Side chains at the interface of a minibinder and a Leptospira DUF86 protein

The target is a DUF86 domain-containing protein from Leptospira. Its binding site is mostly helical, with exposed aromatic and aliphatic side chains lying among charged ones. The binder is a 94-residue minibinder. Every structure here is computed, and every statement about binding rests on a prediction rather than a measurement.

Target sequence: MLKNRKNDLLYLLNIIEYIEKIILYSNSFENPETLYETNDQMNYNAILSLLTQIGENSTKLSDETKNEYSYPWKDVVGLRNRIAHDYTGINIFIVFQTIKYSLPSLKEKAYQIIQEGISENIFDKSELLSTKESYYYSHIDFKKLEFEQ

Starting binder: SFLYNIDFDNPTPEQEEVVSQLRKVFKKVYDSMEEEYGDDFDVNTDDDFYEFTDRFLDEYREEYGKEILKDVTINQLAGFVYVMAFLYRLELSQ

Predicted structure:
């Protein structure tokens, strides 16, 4: 069976960027109701869109990466479905708690996978360096991805 | 409201007993539902999620009374249960 992980770097960078944006958009809110109501729901709706994209990018991660890095990937992938089916008003509470407890661990896992993939020559270091020059990845802490040679 | 002020990783001394109680009830209900439904148990489905949340509330009240969660709505509790299920599976994956 062929092993192919070449696009995982891009998906992991997207996941990190989207998490950092969510943190920025939610940083000052202490409860789900305030997060939902602020700015005529604009922050909340942007967060829903970013969470959906995190789920989609997580779906695209290779089986090789998901098997090598143990994590509740099914829960992350399933987040999109949970958001889409809000018929009880439950989503504001799920979203708030996801931001507080789930996203930090996913972000750290994504950084770990990139760091180790670059170190092991699984991911192309030159592609990572070109990403630093991109406006598209403006919220990533590239210091966490640098290491000694 | 008070559920969102609890830091499950670093509870205050005042929160430690409630955190311990919540973790014990969570594990009891999770193990019971996993045993009952086996591979079909999936907290990402609406049916299992709402059933888990209902059982969690009933079990907590049976074990520790109604006072601590009296002001918590079922929707607030469900948000919390969702994340506890995620954190539990994260722990198992480590």
């Amino acid at each position: 069976m062929l092993k192919n992980r070449k696009n995982d770097l891009l998906y992991l960078l997207n996941i990190i960027e989207y998490i950092e944006k969510i943190i920025l958009y939610s940083n000052s809110f202490e409860n789900p109701e305030t997060l939902y109501e602020t700015n005529d729901q604009m922050n909340y709706n942007a967060i829903l869109s970013l969470l959906t994209q995190i789920g989609e990018n997580s779906t695209k991660l290779s089986d090789e990466t998901k098997n090598e890095y143990s994590y509740p990937w099914k829960d992350v992938v399933g987040l999109r479905n949970r958001i889409a089916h809000d018929y009880t008003g439950i989503n504001i509470f799920i979203v708030f708690q996801t931001i507080k407890y789930s996203l930090p661990s996913l972000k750290e896992k994504a950084y770990q996978i990139i760091q180790e993939g670059i170190s092991e020559n699984i991911f192309d270091k030159s592609e990572l360096l070109s990403t630093k020059e991109s406006y598209y990845y403006s919220h990533i802490d590239f210091k966490k991805l640098e290491f000694e040679q | 409201s008070f559920l969102y002020n609890i830091d499950f990783d670093n509870p205050t001394p005042e929160q430690e007993e409630v955190v311990s109680q919540l973790r014990k009830v969570f594990k009891k209900v999770y193990d019971s539902m996993e045993e009952e439904y086996g591979d079909d148990f999936d907290v990402n489905t609406d049916d299992d999620f709402y059933e888990f949340t209902d059982r969690f509330l009933d079990e907590y009240r049976e074990e520790y009374g109604k006072e601590i969660l009296k002001d918590v709505t079922i929707n607030q509790l469900a948000g919390f249960v969702y994340v506890m299920a995620f954190l539990y599976r994260l722990e198992l994956s480590q």

At the start, the binder's helix 3 runs from target T88 and F93 past Y101 to Y71 and P72. Its helix 2 meets target R82 and I90, and its N-terminal loop reaches target P32, F96 and Y101. Each mutant is made from the best design so far, the current lead, and compared with it.

We begin with F to L at position 8, where the binder's loop rests a phenylalanine against target Y101. The mutation appears to improve predicted binding, and it is kept. Leucine still touches Y101 and adds a backbone hydrogen bond to it, while binder I6 gains one to target K100. The smaller side chain may let the loop's main chain settle closer.

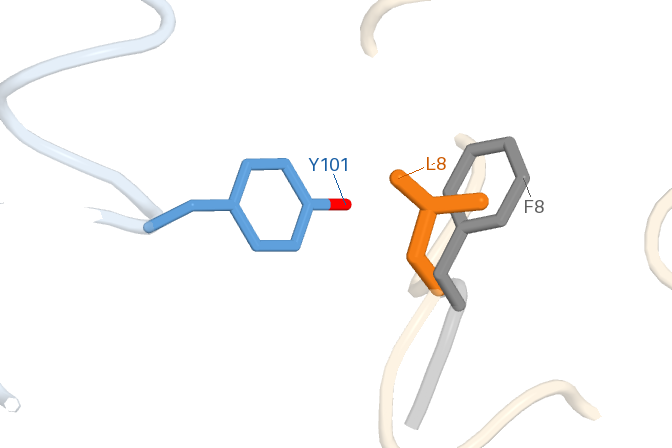
F to L at position 8 beside target Y101, with the old side chain gray, the new one orange and target residues blue. Throughout, dashed lines are the polar contacts of just the one model drawn; some don't hold up in repeat predictions, and the text doesn't count them.

Next is L to Y at position 87, a helix 3 residue that also lies against target Y101. Under this mutation, predicted affinity drops sharply, so leucine stays. Tyrosine still reaches Y101, but both new loop hydrogen bonds disappear, as does the contact of binder R89 with target P72. The larger ring probably crowds this area.

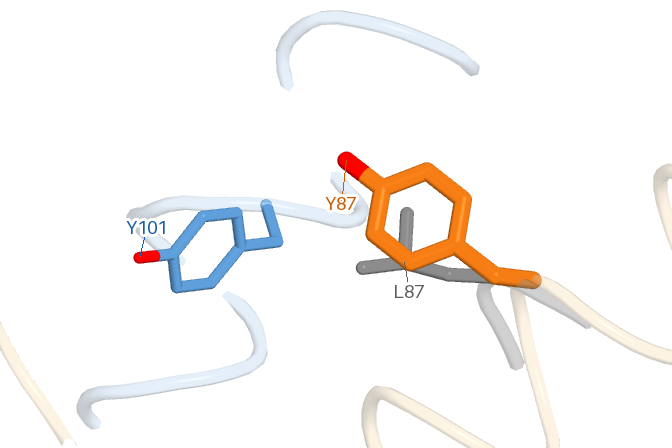
L to Y at position 87, with target Y101.

Y to K at position 4 replaces a loop residue that sits against target P32, F93 and F96 and bonds through its backbone to K100. If the binder undergoes this change, the complex is expected to form less readily, and the mutant is set aside. Lysine only grazes target E33, and binder I6 loses its bond to K100. Contacts gained elsewhere apparently cannot replace a ring on this hydrophobic patch.

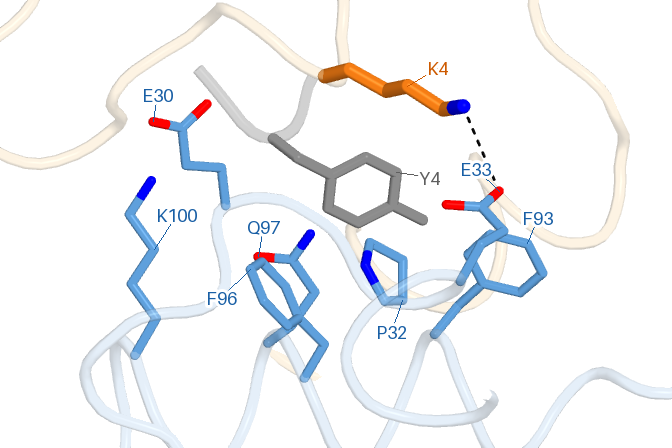
Y to K at position 4, with target P32, E33, F93, F96 and K100.

V to G at position 83 removes a helix 3 side chain that contacts target Q97 and Y101. The mutant is predicted to be affinity-enhancing and becomes the current lead. Glycine itself hardly meets the target, but binder F80 gains a backbone hydrogen bond to Q97, and binder F86 and L90 reach target Y101 and S105, respectively. Glycine usually costs helix stability, yet here it may allow the helix a closer approach.

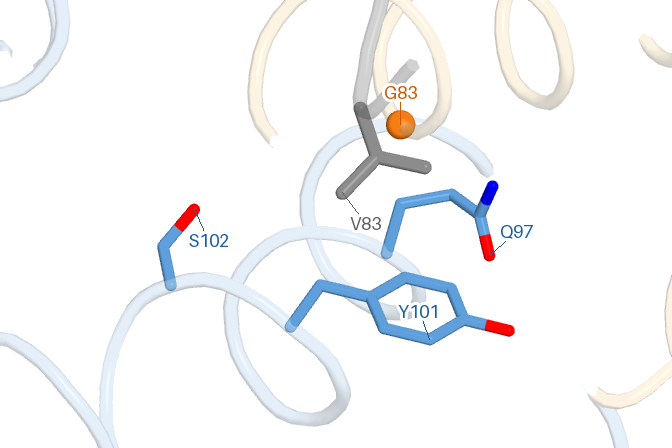
V to G at position 83, with target Q97, Y101 and S102.

In helix 2, Y to T at position 50 removes a ring that leans on target I90. Carrying threonine, the binder is predicted to bind much like the current lead, which is retained. Threonine makes no lasting contact with the target, so the ring seems to contribute little.

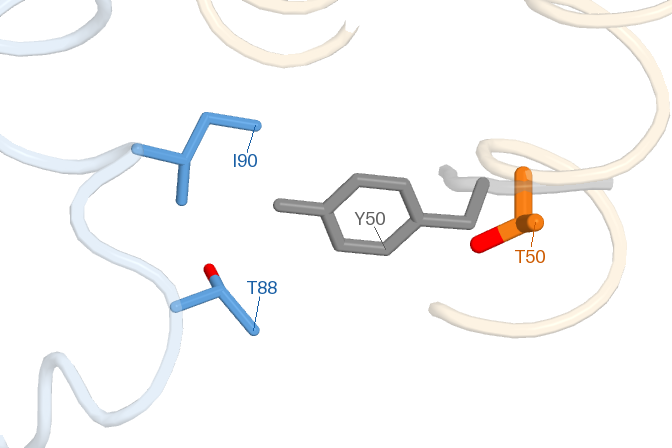
Y to T at position 50, with target T88 and I90.

Now take Q to I at position 76 together with F to T at position 80. In helix 3, Q76 lies against target F93, and the backbone of F80 bonds to target Q97. Relative to the current lead, the pair seems to strongly disfavor complex formation in the model, and neither is kept. Isoleucine still meets F93, but threonine loses the bond. Binder Y4 also lets go of target F96 and Q97, and binder F49 of target I90. The disturbance looks widespread, though this mutant alone cannot divide the blame.

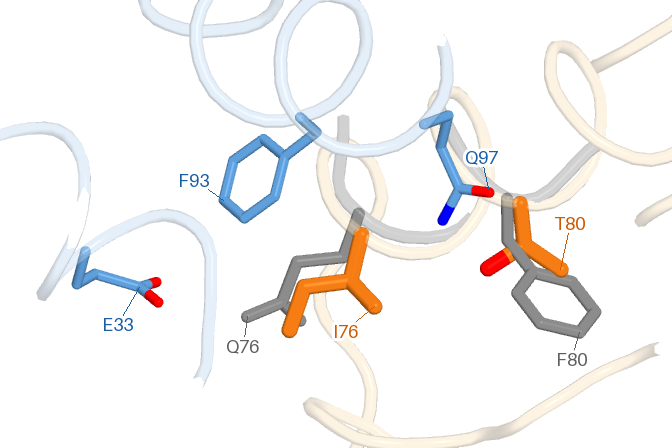
Q to I at position 76 and F to T at position 80, with target E33, F93 and Q97.

Another helix 3 pair is G to L at position 79 and F to I at position 86. The glycine just brushes target I90, F93, I94 and Q97, while the phenylalanine nestles among target Y71, P72, D75, Y101 and S102. Together the mutations appear to impair predicted binding severely, and they are dropped. The mutant cannot be placed reliably on the target. Leucine may lack room, or isoleucine may fail to fill the ring's place, but neither idea is tested separately.

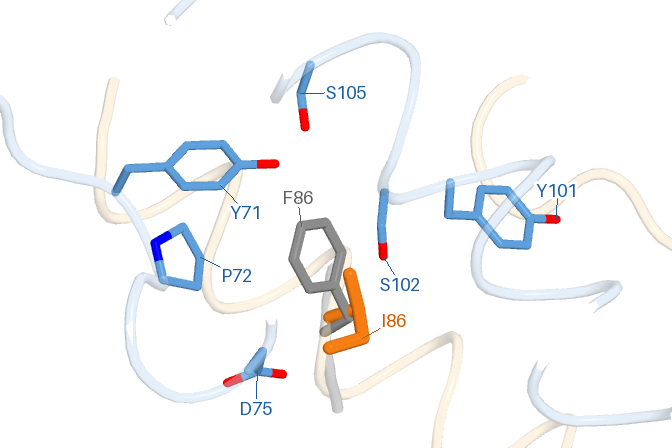
F to I at position 86, overlaid on the earlier design's pose, with target Y71, P72, D75, Y101 and S102.

Y to L at position 4 returns to the loop tyrosine, which now covers target P32, F93, F96 and Q97. Under this mutation, computed affinity falls steeply, and tyrosine stays. Leucine finds no stable contact, and backbone bonds from binder I6 to target Y101 and from binder F80 to target Q97 vanish. Since lysine also loses ground, the patch probably needs the breadth of an aromatic ring, and hydrophobicity alone is not enough.

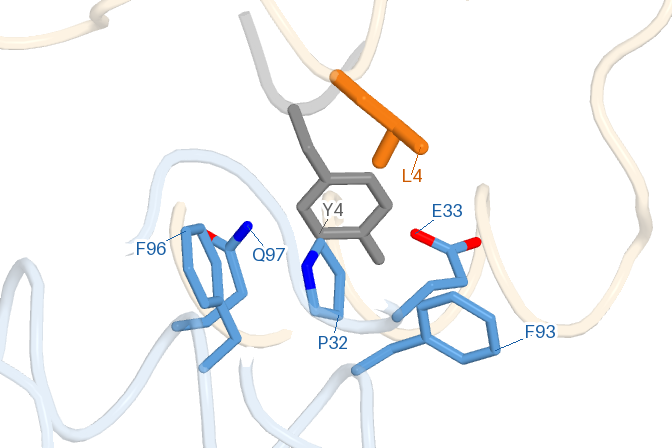
Y to L at position 4, with target P32, F93, F96 and Q97.

F to L at position 80 alters the residue whose backbone bonds to target Q97. With this change, the complex is expected to form less readily, so the current lead stands. Leucine only skims Q97, and the bond is gone. A side chain can evidently matter to a main-chain contact, perhaps by influencing how the helix sits.

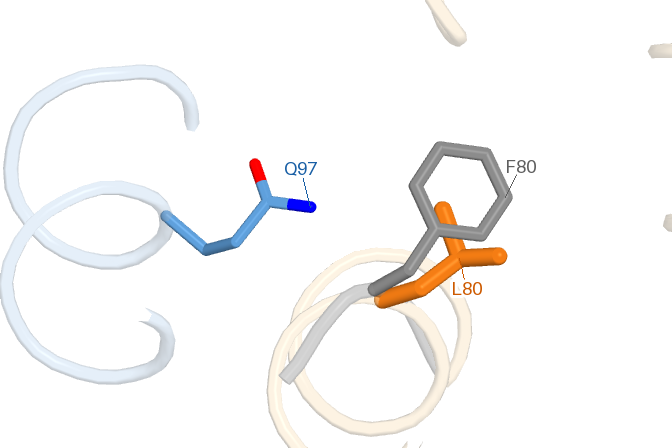
F to L at position 80, with target Q97.

One mutant combines Y to R at position 4, L to V at position 8, Y to F at position 82 and S to D at position 93. The original residues touch, in order, the target's F93 and F96 patch, its Y101, its I94, and its S70 and Y71. The combination is predicted to be strongly affinity-lowering and is discarded. No trustworthy arrangement of the complex emerges. Losing binder Y4 is a plausible cause, given the other mutants there, but any of the four could contribute.

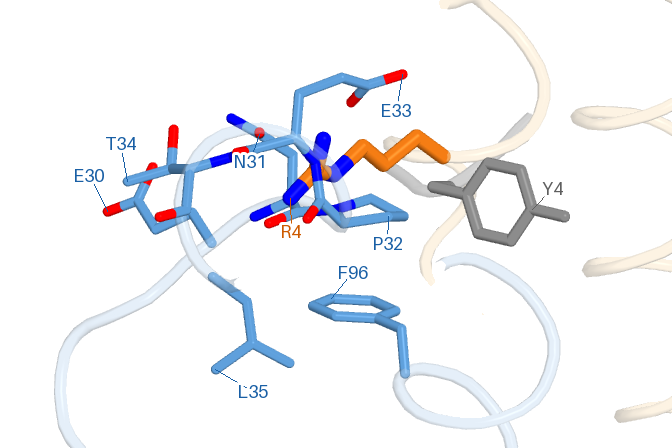
Y to R at position 4, overlaid on the earlier design's pose, with target E30, P32, E33 and F96.

Consider D to N at position 7 with F to W at position 86. The loop aspartate lightly touches target K100 and Y101, and the phenylalanine occupies the hollow between target Y71 and Y101. Carrying both, the binder is modelled as binding like the current lead, and neither is adopted. Asparagine remains peripheral. Tryptophan keeps the old ring's partners, adds target V76 and hydrogen bonds to the backbone of Y101. There seems to be room for a larger aromatic, but extra contacts need not bring an advantage.

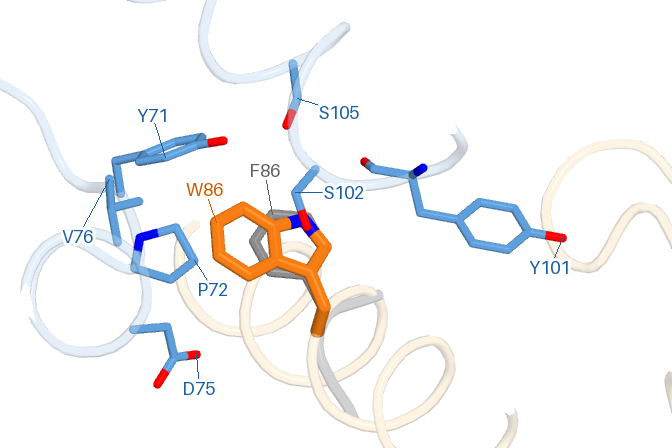
F to W at position 86, with target Y71, P72, D75, V76, Y101 and S102.

The next mutant has I to Y at position 6, N to G at position 75, F to K at position 80 and S to M at position 93. All four original residues make hydrogen bonds: the first to target K100 and Y101, the others to target T88, Q97 and S70, respectively. Relative to the current lead, the set is predicted to disfavor complex formation heavily, and it is rejected. Of those bonds only the one to S70 survives, and binder Y4 slips off target F96 and Q97. New contacts with target K74 apparently cannot offset these losses, and no single mutation can be held responsible.

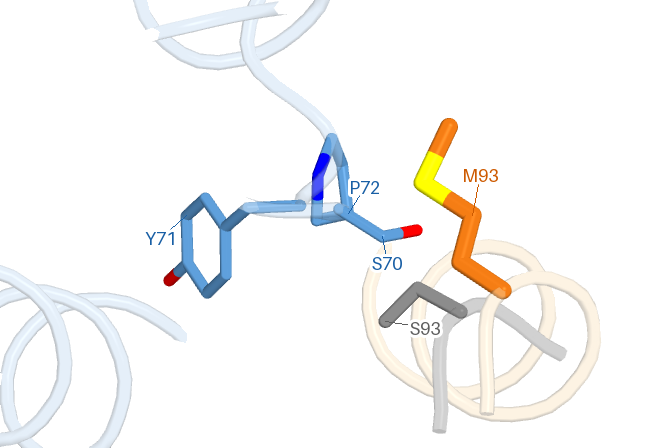
S to M at position 93, with target S70, Y71 and P72.

D to N at position 9 comes with Y to F at position 60. The loop aspartate contacts target Y101, while the helix 2 tyrosine has no regular partner on the target. The pair appears to improve computed binding, and both are carried forward. Asparagine has only a faint contact with Y101, phenylalanine stays off the interface, and binder D7 now rests against target K100. These small shifts do not clearly explain the gain or show which mutation supplies it.

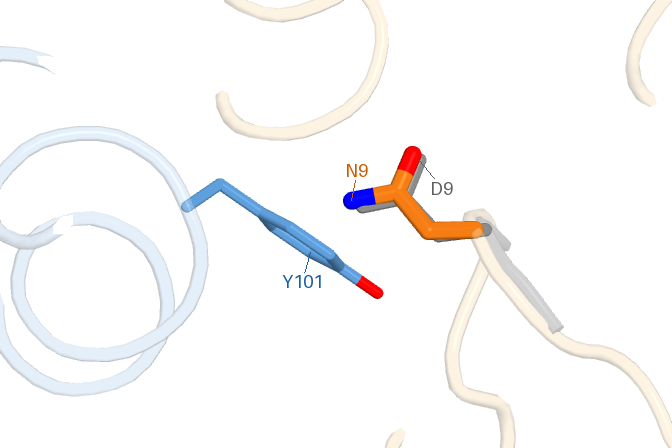
D to N at position 9, with target Y101.

L to F at position 87 revisits the leucine lying on target Y101. Under this mutation, predicted affinity moves downward, and leucine is retained. Phenylalanine scarcely engages Y101. Both rings tried here fare worse than leucine, which suggests a problem of shape that goes beyond tyrosine's hydroxyl.

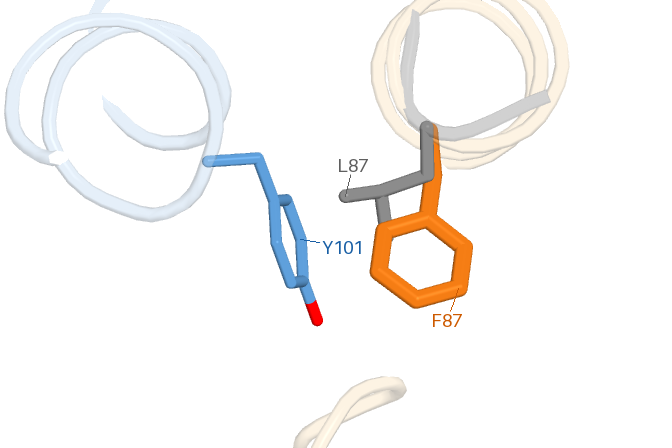
L to F at position 87, with target Y101.

V to L at position 81 changes a helix 3 residue with no persistent target contact. If the binder takes this mutation, the complex is expected to form about as readily, and the current lead is unchanged. Leucine also stays clear of the target, which probably explains the tolerance.

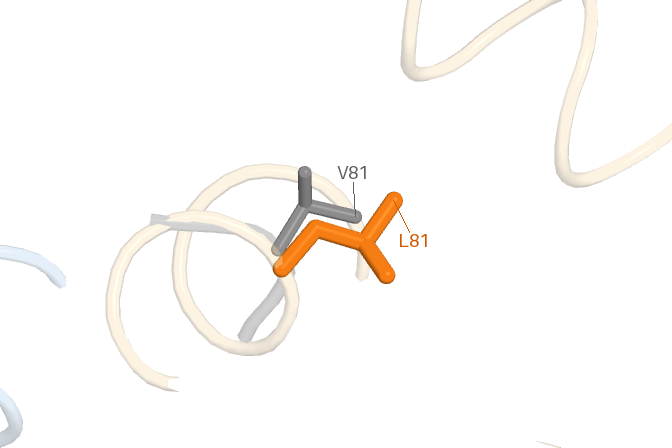
V to L at position 81, with no target residue near enough to draw.

Q to I at position 76 now appears alone, replacing the glutamine against target F93. This mutant is classed by prediction as affinity-lowering and is not kept. Isoleucine preserves that contact, and binder Y4 gains a backbone bond to target K100, but binder D7 and N75 part from target K100 and I90, respectively. A stiff, beta-branched side chain may fit less well here than flexible glutamine.

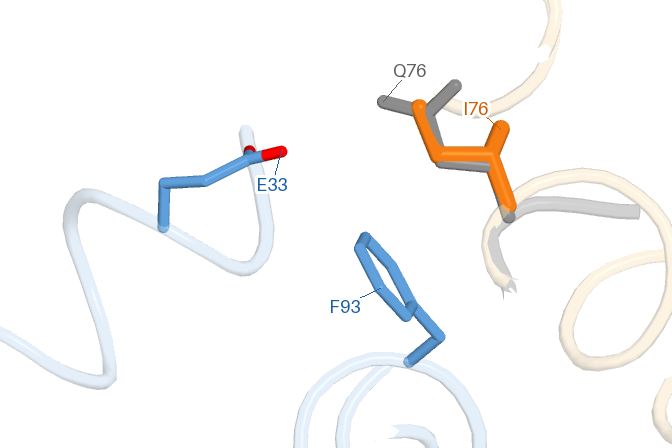
Q to I at position 76, with target E33 and F93.

V to L at position 18 falls in helix 1, on a residue outside the interface. Carrying it, the binder is predicted to match the current lead, so valine stays. Leucine makes no steady contact either, and the fold presumably absorbs the extra carbon.

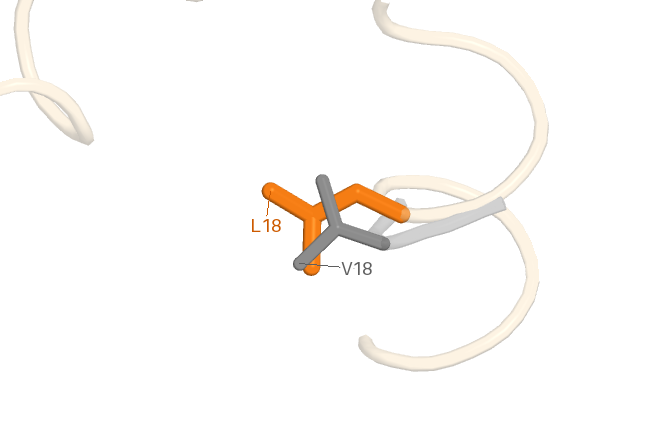
V to L at position 18, with no target residue close enough to show.

Now combine N to E at position 5, F to L at position 49, V to L at position 81 and R to D at position 89. Binder N5 and V81 have no regular target partners. F49 in helix 2 contacts target R82, I90 and I94, and R89 in helix 3 touches target P72 and forms a salt bridge with D75. Relative to the current lead, the set seems to favor complex formation in the model, and all four are kept. Positions 5 and 81 remain out of contact, L49 barely reaches the old partners, and D89 lies against P72 and the like-charged D75, which should be unfavorable. Meanwhile binder D39 gains a backbone bond to target K74, and binder N44 trades its bond to target R82 for one to the backbone of D75 and a contact with G78. That loop may be seated better, but the contacts explain the result poorly, and no one mutation earns the credit.

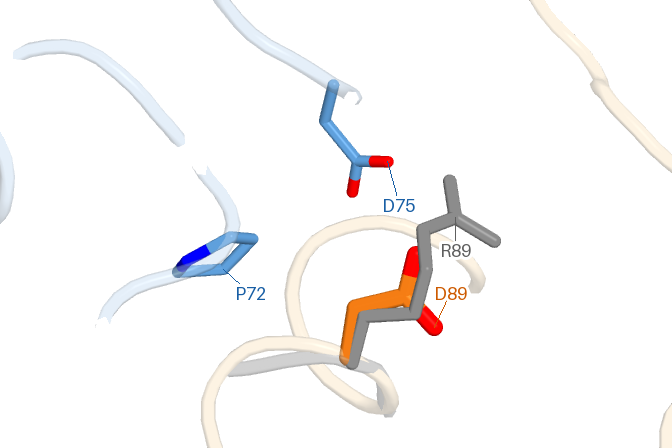
R to D at position 89, with target P72 and D75.

This mutant is the best design overall, with a confidently modelled interface and far better predicted binding than the start. It differs from the start by carrying E5, L8, N9, L49, F60, L81, G83 and D89.

Final binder: SFLYEIDLNNPTPEQEEVVSQLRKVFKKVYDSMEEEYGDDFDVNTDDDLYEFTDRFLDEFREEYGKEILKDVTINQLAGFLYGMAFLYDLELSQ

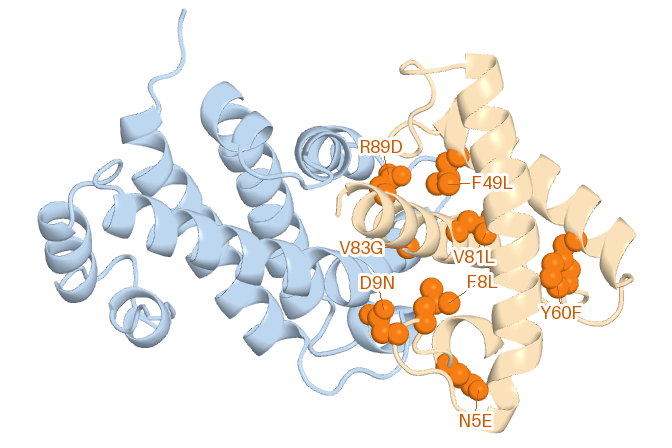
The final complex, with the target pale blue, the binder pale orange and side chains that differ from the start as orange spheres.

What, then, does this target want? The predictions favor tyrosine at binder position 4, spread across target P32, F93, F96 and Q97, and an aromatic ring at position 86, where phenylalanine and tryptophan both seem to serve. Around target Y101 they favor modest size: leucine at binder positions 8 and 87 and glycine at 83, with the loop backbone close enough to hydrogen bond. They also favor keeping binder Q76 and F80 beside target F93 and Q97. The salt bridge from binder D46 to target R82 and the bond from binder N75 to target T88 are present in both the starting and final models, though neither is tested alone.

Binder positions 18, 50 and 81 tolerate the substitutions tried. The predictions argue against removing the rings at positions 4 and 80, putting a ring at 87 or isoleucine at 76, and enlarging G79 while shrinking F86.